The target was a DUF3572 domain-containing protein.

Target sequence: MKHKPGSVRSGKGARIDRDGAEALAVSALGFLAAEPERLDRFMALTGLAPDTLRLAAGEPGFLVAVLDHVVSDESLLLTFSANAGRPPEEALMARDLLAGPNAMGLREG

Starting antibody Fv, heavy chain (HC) and light chain (LC): VH: QVQLVQSGAEVKKPGASVKVSCKAFGYNFTNHSMHWVRQAPGQGLEWVGWIDRYGGETRYAQKFQGRVTMTRDTSISTAYMELSRLRSDDTAVYYCARSLILGHGLIASWGQGTMVTVSS VL: DIQMTQSPSSVSASVGDRVTIACQASQYIGIYLNWYQQRPGKAPQLLIYAADTLQSGVPSRFSGSGSGTDFTLTINSLQPEDFATYYCQQGYSFPLTFGGGTKLEIK

The two are predicted to dock like this:
């Protein structure tokens, strides 16, 4: 298998590049959206209003916010990872890759 | 430390305008939108409006539509609220308050407030 | 516009008491409900967001609950610094709206 520049590799053989990290973040958004209570919690905790969500989804850092939300809650992370059939470390690696050294700061608390 | 520092108290006559400033410290100003909330003496909190993090979009409560203008100057990390055609019932403390980074529905850190008194 | 109704409008209590403040929305707002504390002469401060999540630095004696239209702020074992006015605020849709406030006074 060929490694791309910018890939992040876990100690268990999982690795992800930027395109893969974005795809995983989109998958995580779909996971949250499949359950109204999960989506509402993500939105409320990040201060998103339902009537401005479309505007927020176009902002830089939206996908980072999705991953950050999922990885910050151990139960949510484990459930998402099990449903996706992926090791939990992959979501953490994806969040770190998309956030980069200039993390945008996603929520208070 | 997040800090919002507002301009000093103002005394105005009916019909005049006031422009309150709010200078931000301790965070990346363009990562957060700004709310304005007022409180008349001895009364509760009343949302005035909101400006997005770049200044391209604003939302105002209906009672202020046409009298309020919110702007921001990212070069000096400062937000402004201008209220025109002042009336005595506009007498209040006016607060600026920062949203969360993506969130427009949560009012988080508050300035110290600016008293605006409208009297004859 | 979504109207927010708080009750009671004021309450007298002693240090060590448990106090409950109710907030009701005029329509469904999910968990998009925030609580603020305002001490006399000070700006409001965020206390709880997303109905039940404590802001960083808020003591655990504060708790929030509810969803949909009915919400509660509870303060266990009141301390002298808790005597303040409390406001709920919906973050569901613009215009953002606040409850009328609940003034908590020392007995």
């Amino acid at each position: 298998m060929k490694h791309k520049p910018g890939s992040v590799r876990s100690g268990k053989g999982a690795r992800i590049d930027r395109d893969g990290a974005e795809a995983l973040a989109v998958s995580a958004l779909g996971f949250l959206a499949a359950e109204p209570e999960r989506l509402d919690r993500f939105m409320a905790l990040t201060g998103l209003a339902p009537d401005t969500l479309r505007l927020a989804a176009g902002e830089p850092g939206f996908l980072v916010a999705v991953l950050d939300h999922v990885v910050s809650d151990e139960s949510l992370l484990l459930t998402f990872s099990a449903n996706a059939g992926r090791p939990p470390e992959e979501a953490l690696m994806a969040r770190d890759l998309l956030a980069g050294p200039n993390a945008m700061g996603l929520r208070e608390g | 430390q997040v800090q919002l520092v507002q301009s000093g108290a103002e005394v105005k006559k009916p019909g005049a305008s006031v422009k309150v400033s709010c200078k931000a410290f301790g965070y990346n100003f363009t990562n957060h939108s700004m709310h304005w909330v007022r409180q008349a003496p001895g009364q509760g909190l009343e949302w005035v409006g909101w400006i997005d993090r770049y200044g391209g979009e604003t939302r105002y409560a209906q009672k202020f539509q046409g009298r309020v203008t919110m702007t921001r100057d990212t070069s000096i990390s400062t937000a402004y609220m201008e209220l025109s055609r002042l009336r005595s019932d506009d007498t209040a403390v006016y607060y600026c308050a920062r949203s969360l980074i993506l969130g427009h529905g949560l009012i988080a850190s508050w300035g110290q407030g600016t008293m605006v008194t409208v009297s004859s | 516009d979504i109207q927010m109704t708080q009750s009671p409008s004021s309450v007298s209590a002693s240090v060590g008491d448990r106090v409950t403040i109710a907030c009701q929305a005029s329509q469904y707002i999910g968990i998009y409900l925030n609580w603020y504390q305002q001490r006399p002469g000070k700006a409001p401060q965020l206390l709880i967001y997303a109905a039940d999540t404590l802001q960083s630095g808020v003591p655990s004696r504060f708790s929030g609950s509810g969803s949909g239209t009915d919400f509660t702020l509870t303060i266990n074992s009141l301390q002298p610094e808790d005597f303040a006015t409390y406001y709920c605020q919906q973050g569901y849709s613009f215009p953002l709206t606040f409850g009328g406030g609940t003034k908590l006074e020392i007995k």

All structures and binding effects described here were predicted by computation, and none was measured in an experiment.

## Variant 1: HC I101T + L102S

HC I101T + L102S left predicted binding about the same, so the start remained the running best. In CDR-H3, Ile101 had rested against target Gly105 and Leu106, and Leu102 against target Leu48, Glu59 and Phe62. The new Thr101 hydrogen-bonded to the backbone of target Thr46, while Ser102 only grazed target Met104, which also met HC Asn31. These new contacts may have offset the lost hydrophobic packing.

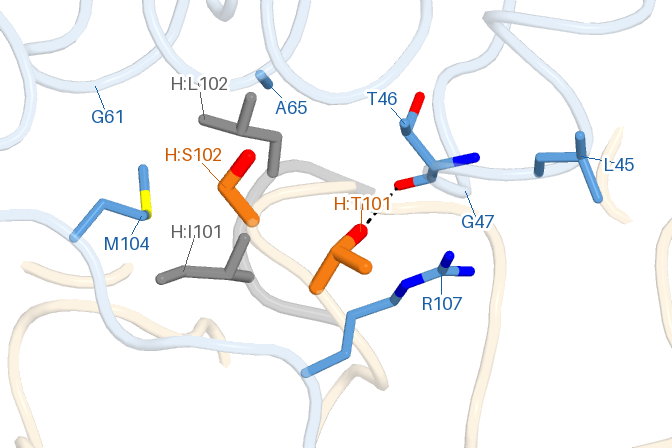
HC I101T + L102S is shown with old side chains in gray, new ones in orange, and target residues including Thr46 and Met104 in blue. Here and below, any dashes link polar atoms that lie close in one sampled model; only those that persist from model to model count as bonds in the text.

## Variant 2: HC G105I + LC G30S

HC G105I + LC G30S ranked far higher and became the running best. In CDR-H3, Ile105 kept the glycine's backbone hydrogen bond with target Gly47 and added packing against target Ala49. In CDR-L1, Ser30 hydrogen-bonded to target Asp40, where glycine had made no steady contact. HC Leu102 lost its contact with target Leu48. Both new side chains found a partner, so neither change could be credited alone.

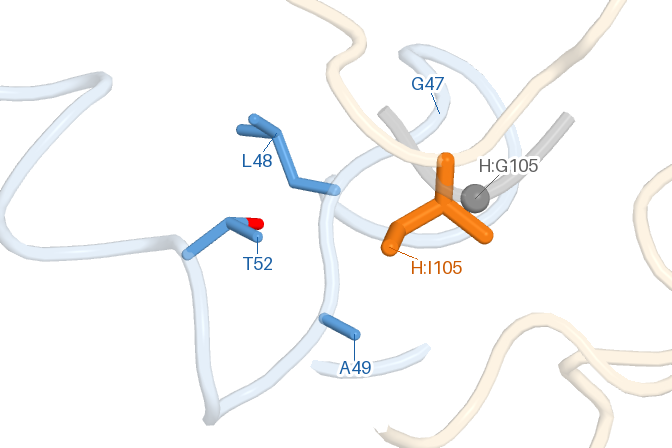
HC G105I is shown beside target Gly47, Leu48, Ala49 and Thr52.

## Variant 3: HC R59G + R98G

HC R59G + R98G made little difference to the score and was not kept. Arg59 in CDR-H2 had only brushed target Asp51 and Leu55, but Arg98 in CDR-H3 had formed a salt bridge with target Glu108. Neither glycine held a contact, and HC His104 lost its packing against target Thr52. The salt bridge may have been worth little, as is common when water competes for exposed charges.

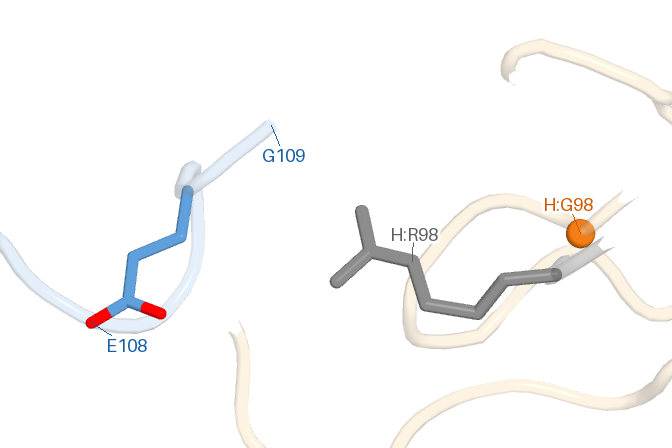
HC R98G is shown with target Glu108 and Gly109.

## Variant 4: LC Y32E

With LC Y32E, predicted binding was far weaker, and the change was dropped. Tyr32 in CDR-L1 had hydrogen-bonded to target Asp40 and lain against that residue, Met43, Ala44 and Pro50. Glutamate retained only the Ala44 contact, and LC Ile31 also parted from target Asp40. The likely costs were the loss of a broad aromatic surface and the arrival of a negative charge near an aspartate.

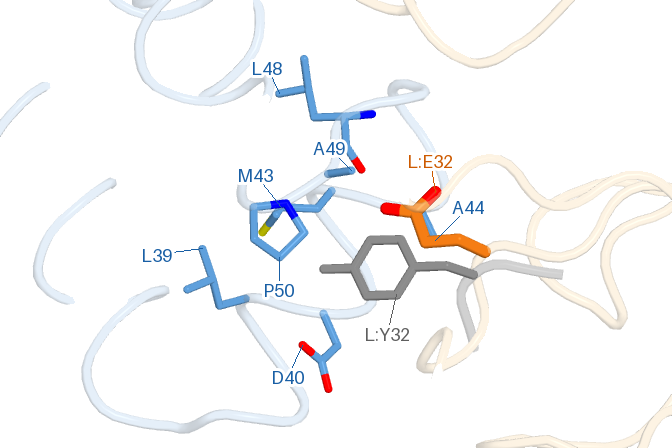
LC Y32E is shown among target Asp40, Met43, Ala44 and Pro50.

## Variant 5: LC A50Y

LC A50Y was expected to reduce affinity greatly and was set aside. Ala50 in CDR-L2 had placed its methyl group against Ala44 and Leu45 on a target helix. The variant could not be positioned reliably on the target, so its contacts were unknown. A plausible inference was that the ring did not fit where the two surfaces came so close.

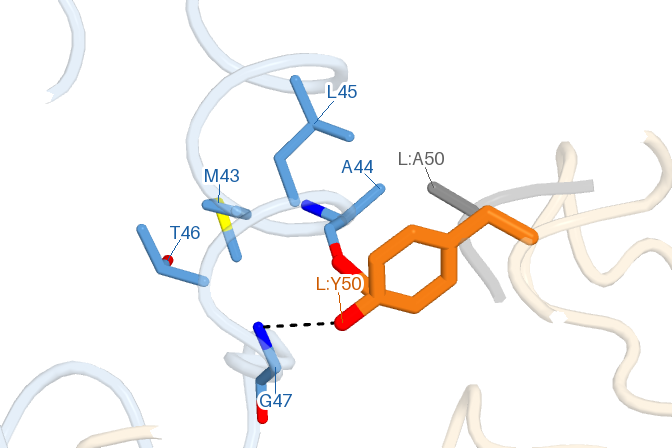
LC A50Y is shown with the target stretch from Met43 to Gly47.

## Variant 6: LC S30N

LC S30N ranked far lower than the running best, so serine stayed. Ser30 had hydrogen-bonded to target Asp40, whereas the asparagine variant yielded no dependable binding geometry. Asparagine can also donate hydrogen bonds, so polarity alone did not explain the result. Since both glycine and serine had been accommodated, size may have been the limit.

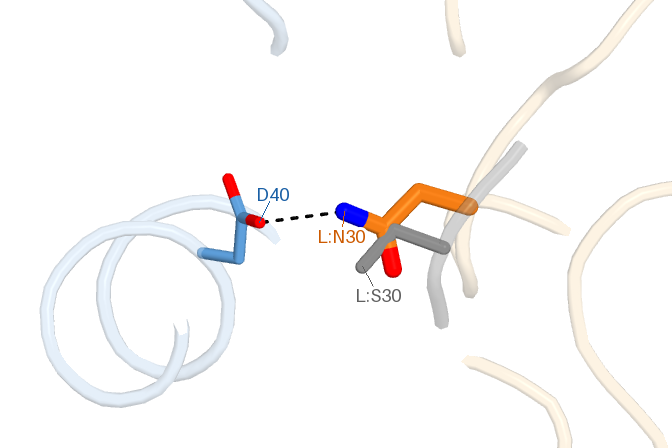
LC S30N is shown next to target Asp40.

## Variant 7: HC E57Y + I101Y

HC E57Y + I101Y was expected neither to help nor to hurt, and was not carried forward. In CDR-H2, Tyr57 turned the glutamate's glancing contact with target Leu55 into fuller packing. In CDR-H3, Ile101 had only skimmed target Gly105 and Leu106 in the running best, while Tyr101 settled against target Met104 and Gly105. Added aromatic contact thus brought no net predicted gain.

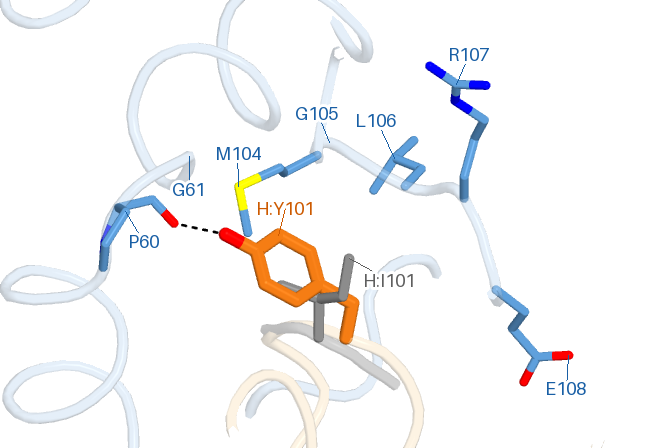
HC I101Y is shown with target residues including Met104, Gly105 and Leu106.

## Variant 8: LC A50F

LC A50F was far inferior by the score and was discarded. It replaced the alanine lying against target Ala44 and Leu45, and no trustworthy arrangement of the complex emerged. Phenylalanine lacks tyrosine's hydroxyl yet fared similarly, which pointed to bulk as the shared problem.

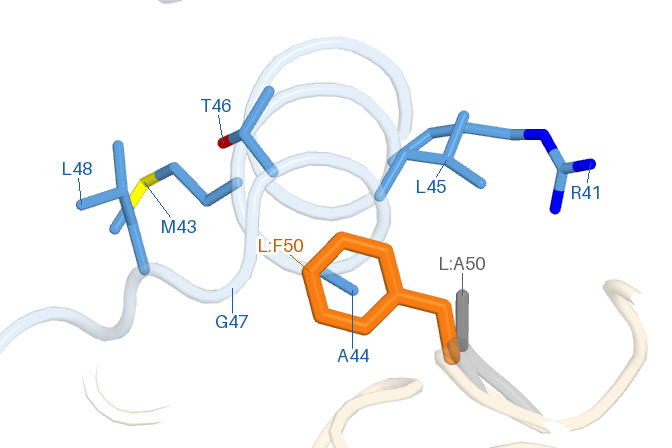
LC A50F is laid onto the earlier design's pose, near target Ala44 and Leu45.

## Variant 9: HC R53V + LC Y92I

HC R53V + LC Y92I ranked about level with the running best, which stayed in place. Arg53 in CDR-H2 had formed a salt bridge with target Glu59, and valine made no steady contact. That glutamate now lay near the like charge of HC Asp52 but gained a hydrogen bond from HC His104, which also met target Ala56. In CDR-L3, Ile92 traded the tyrosine's packing against target Pro50 for faint contacts with target Ala49, Pro50 and Asp51. The histidine's gains may have cushioned these losses.

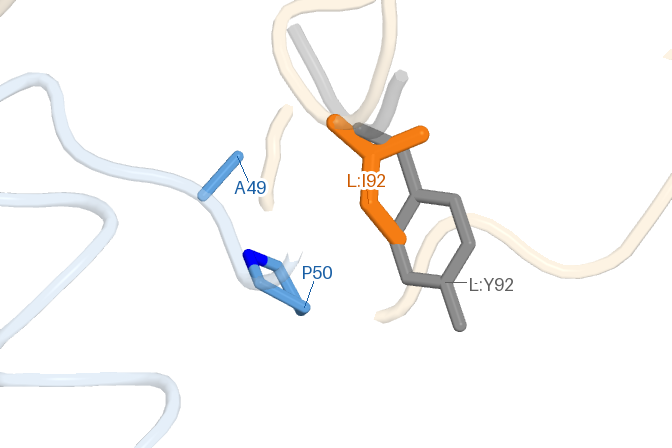
LC Y92I is shown beside target Ala49 and Pro50.

## Variant 10: HC I105N

HC I105N was expected to enhance affinity and joined the running best. Like isoleucine, Asn105 made the backbone hydrogen bond with target Gly47 and touched target Ala49. It also lay against target Thr52 and hydrogen-bonded to both Asp51 and Thr52 in that loop. Elsewhere, HC Trp50 gained contact with target Leu55. The amide probably suited this site because it could pair with polar groups that a hydrocarbon side chain could not satisfy.

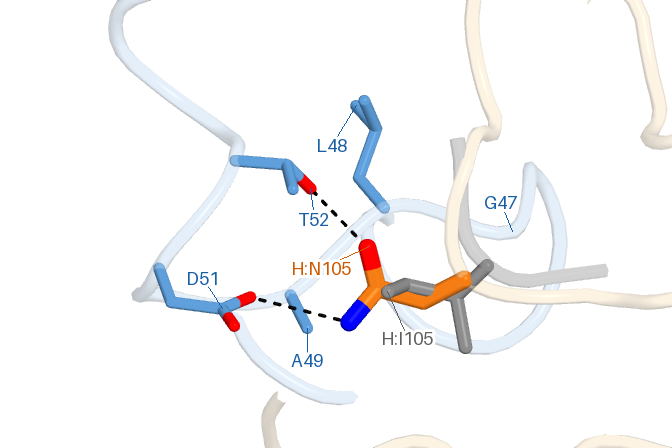
HC I105N is shown with target Gly47, Ala49, Asp51 and Thr52.

## Variant 11: LC I31N

LC I31N made predicted binding much weaker and was not retained. Ile31 in CDR-L1 had nestled against Asp40, Arg41 and Ala44 of the target helix, whereas asparagine scarcely reached Asp40 and Ala44. Hydrogen bonds from LC Tyr32 to target Asp40 and from HC His104 to target Gly47 disappeared, as did packing between HC Asn105 and target Thr52. A backbone hydrogen bond gained between HC Gly103 and target Thr46 did not compensate. The isoleucine seemed to help seat the wider interface.

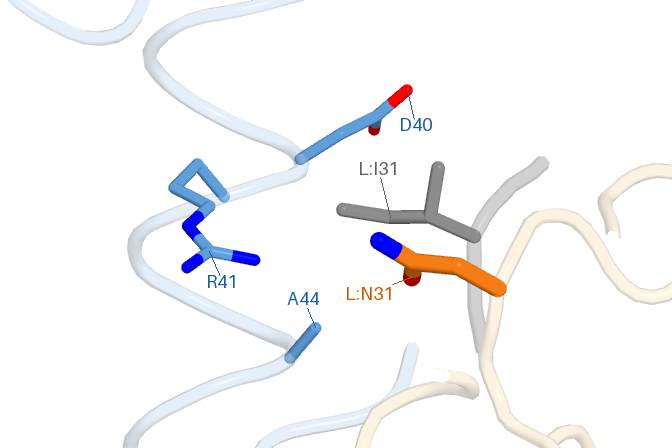
LC I31N is shown facing target Asp40, Arg41 and Ala44.

## Variant 12: LC A50M

LC A50M was expected to hurt binding severely, so alanine stayed. The predicted complex was too uncertain to show what replaced the alanine's contacts with target Ala44 and Leu45. Methionine is flexible and nonaromatic, so its result suggested a shortage of room even for a side chain that could bend.

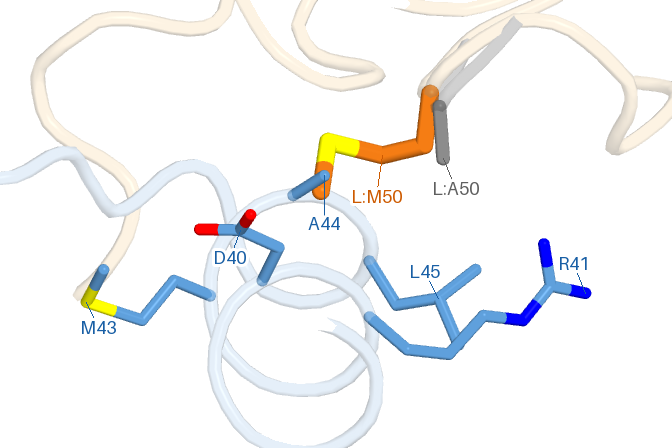
LC A50M is overlaid on the earlier design's pose, with target Arg41, Ala44 and Leu45.

## Variant 13: HC N105G + LC I31M

HC N105G + LC I31M ranked far lower, and neither change was kept. HC Gly105 preserved the backbone bond with target Gly47 but gave up the contacts with target Ala49, Asp51 and Thr52. LC Met31 still met target Asp40 and Arg41 but no longer Ala44, and LC Tyr32 lost contact with target Ala49. Both sites shed interactions, and their shares of the decline could not be separated.

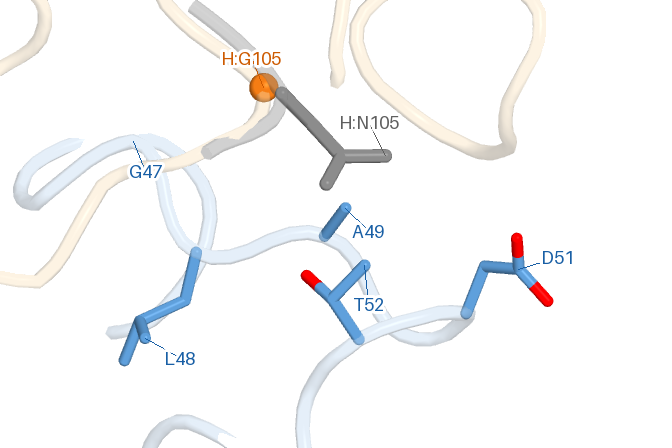
HC N105G is shown alongside target Gly47, Ala49, Asp51 and Thr52.

## Variant 14: LC Q55E

LC Q55E was superior by the score and became the running best. Gln55 in CDR-L2 had made no steady target contact, while glutamate formed a salt bridge with target Arg107. CDR-H3 also engaged that loop more closely: HC Arg98 hydrogen-bonded to the Arg107 backbone, HC Leu100 met target Leu106, and HC Ile101 made a backbone hydrogen bond with the same leucine. Adding a charge with almost no change in shape may have helped hold the loop against the antibody.

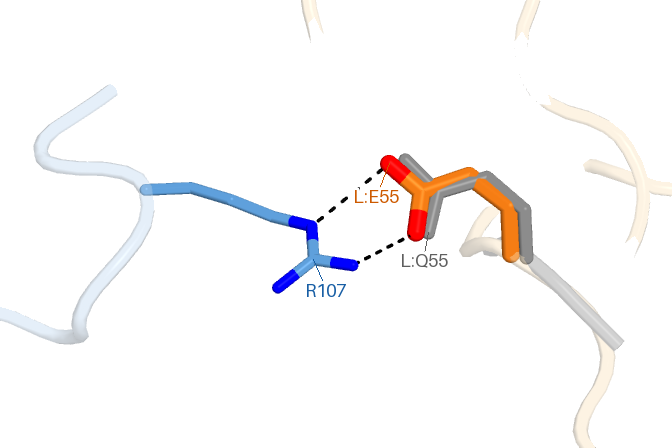
LC Q55E is shown with target Arg107.

## Variant 15: LC Y32R

LC Y32R was expected to reduce affinity sharply and was dropped. Arginine formed a salt bridge with target Asp40, hydrogen-bonded to the backbone of target Leu48, and still touched target Met43, Ala44 and Ala49. However, the tyrosine's packing against target Asp40 and Pro50 vanished, LC Ile31 left target Asp40, and HC His104 lost its backbone bond with target Gly47. New HC contacts with target Glu59, Arg107 and Glu108 did not make up the difference. With both charges faring poorly here, the tyrosine's shape appeared to matter more than charge pairing.

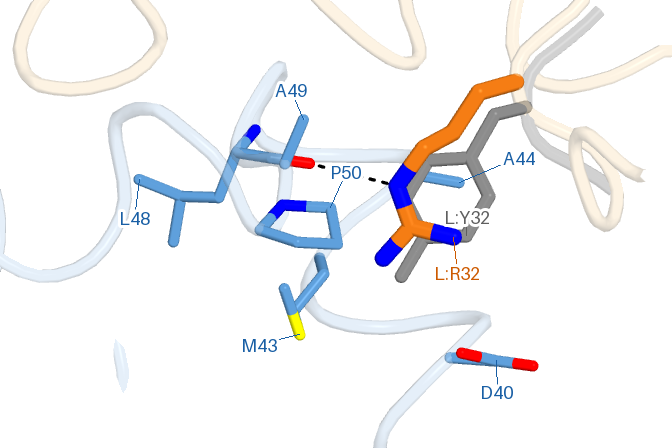
LC Y32R is shown among target Asp40, Met43, Ala44, Leu48 and Pro50.

## Variant 16: HC R53Y + LC F94H

With HC R53Y + LC F94H, predicted binding was essentially unchanged, and the running best stood. HC Tyr53 lost the arginine's salt bridge with target Glu59, which now sat near the like-charged HC Asp52, while HC Tyr54 gained contacts with target Glu59 and Pro60. In CDR-L3, His94 kept the backbone hydrogen bond to target Asp51 but lacked the phenylalanine's packing against target Thr52. The lost contacts were presumably minor or offset.

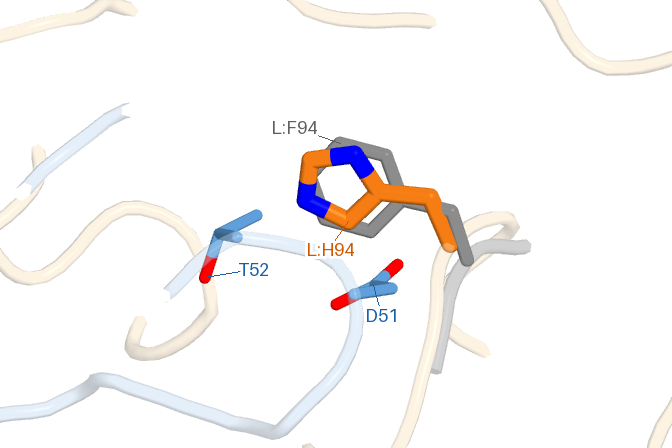
LC F94H is shown beside target Asp51 and Thr52.

## The final design

The best design overall was variant 14, which ranked far higher than the start and differed from it by HC G105N + LC G30S + LC Q55E.

Final sequence: VH: QVQLVQSGAEVKKPGASVKVSCKAFGYNFTNHSMHWVRQAPGQGLEWVGWIDRYGGETRYAQKFQGRVTMTRDTSISTAYMELSRLRSDDTAVYYCARSLILGHNLIASWGQGTMVTVSS VL: DIQMTQSPSSVSASVGDRVTIACQASQYISIYLNWYQQRPGKAPQLLIYAADTLESGVPSRFSGSGSGTDFTLTINSLQPEDFATYYCQQGYSFPLTFGGGTKLEIK

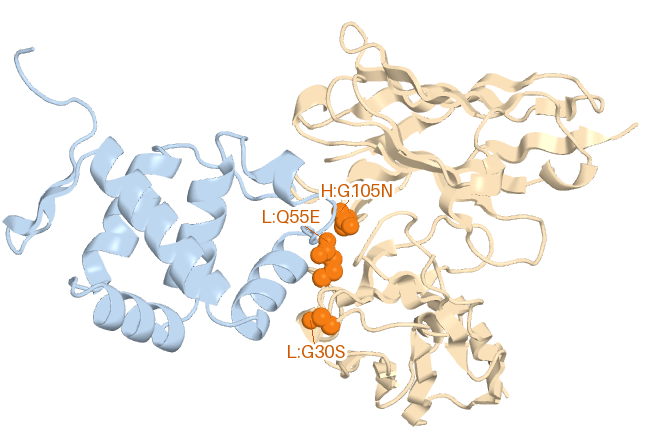
The whole final complex is shown with the target in pale blue, the binder in pale orange, and side chains that differ from the start as orange spheres.

## What the predictions favored

Against the target helix bearing Asp40, Arg41, Ala44 and Leu45, the predictions favored a closely fitted light chain: a small hydrogen-bonding serine at LC 30, a branched hydrophobic isoleucine at LC 31, tyrosine at LC 32 and a compact alanine at LC 50. Along the target loop from Gly47 to Thr52, they favored backbone pairing through HC 104 and 105, with asparagine at HC 105 reaching target Asp51 and Thr52. Opposite target Arg107, they favored a negative charge at LC 55.

HC 53, 57, 59, 98, 101 and 102 and LC 92 and 94 appeared more forgiving, although they were changed only in pairs. The changes to avoid, by these predictions, were bulk at LC 50, either charge in place of LC Tyr32, and asparagine at LC 30 or 31.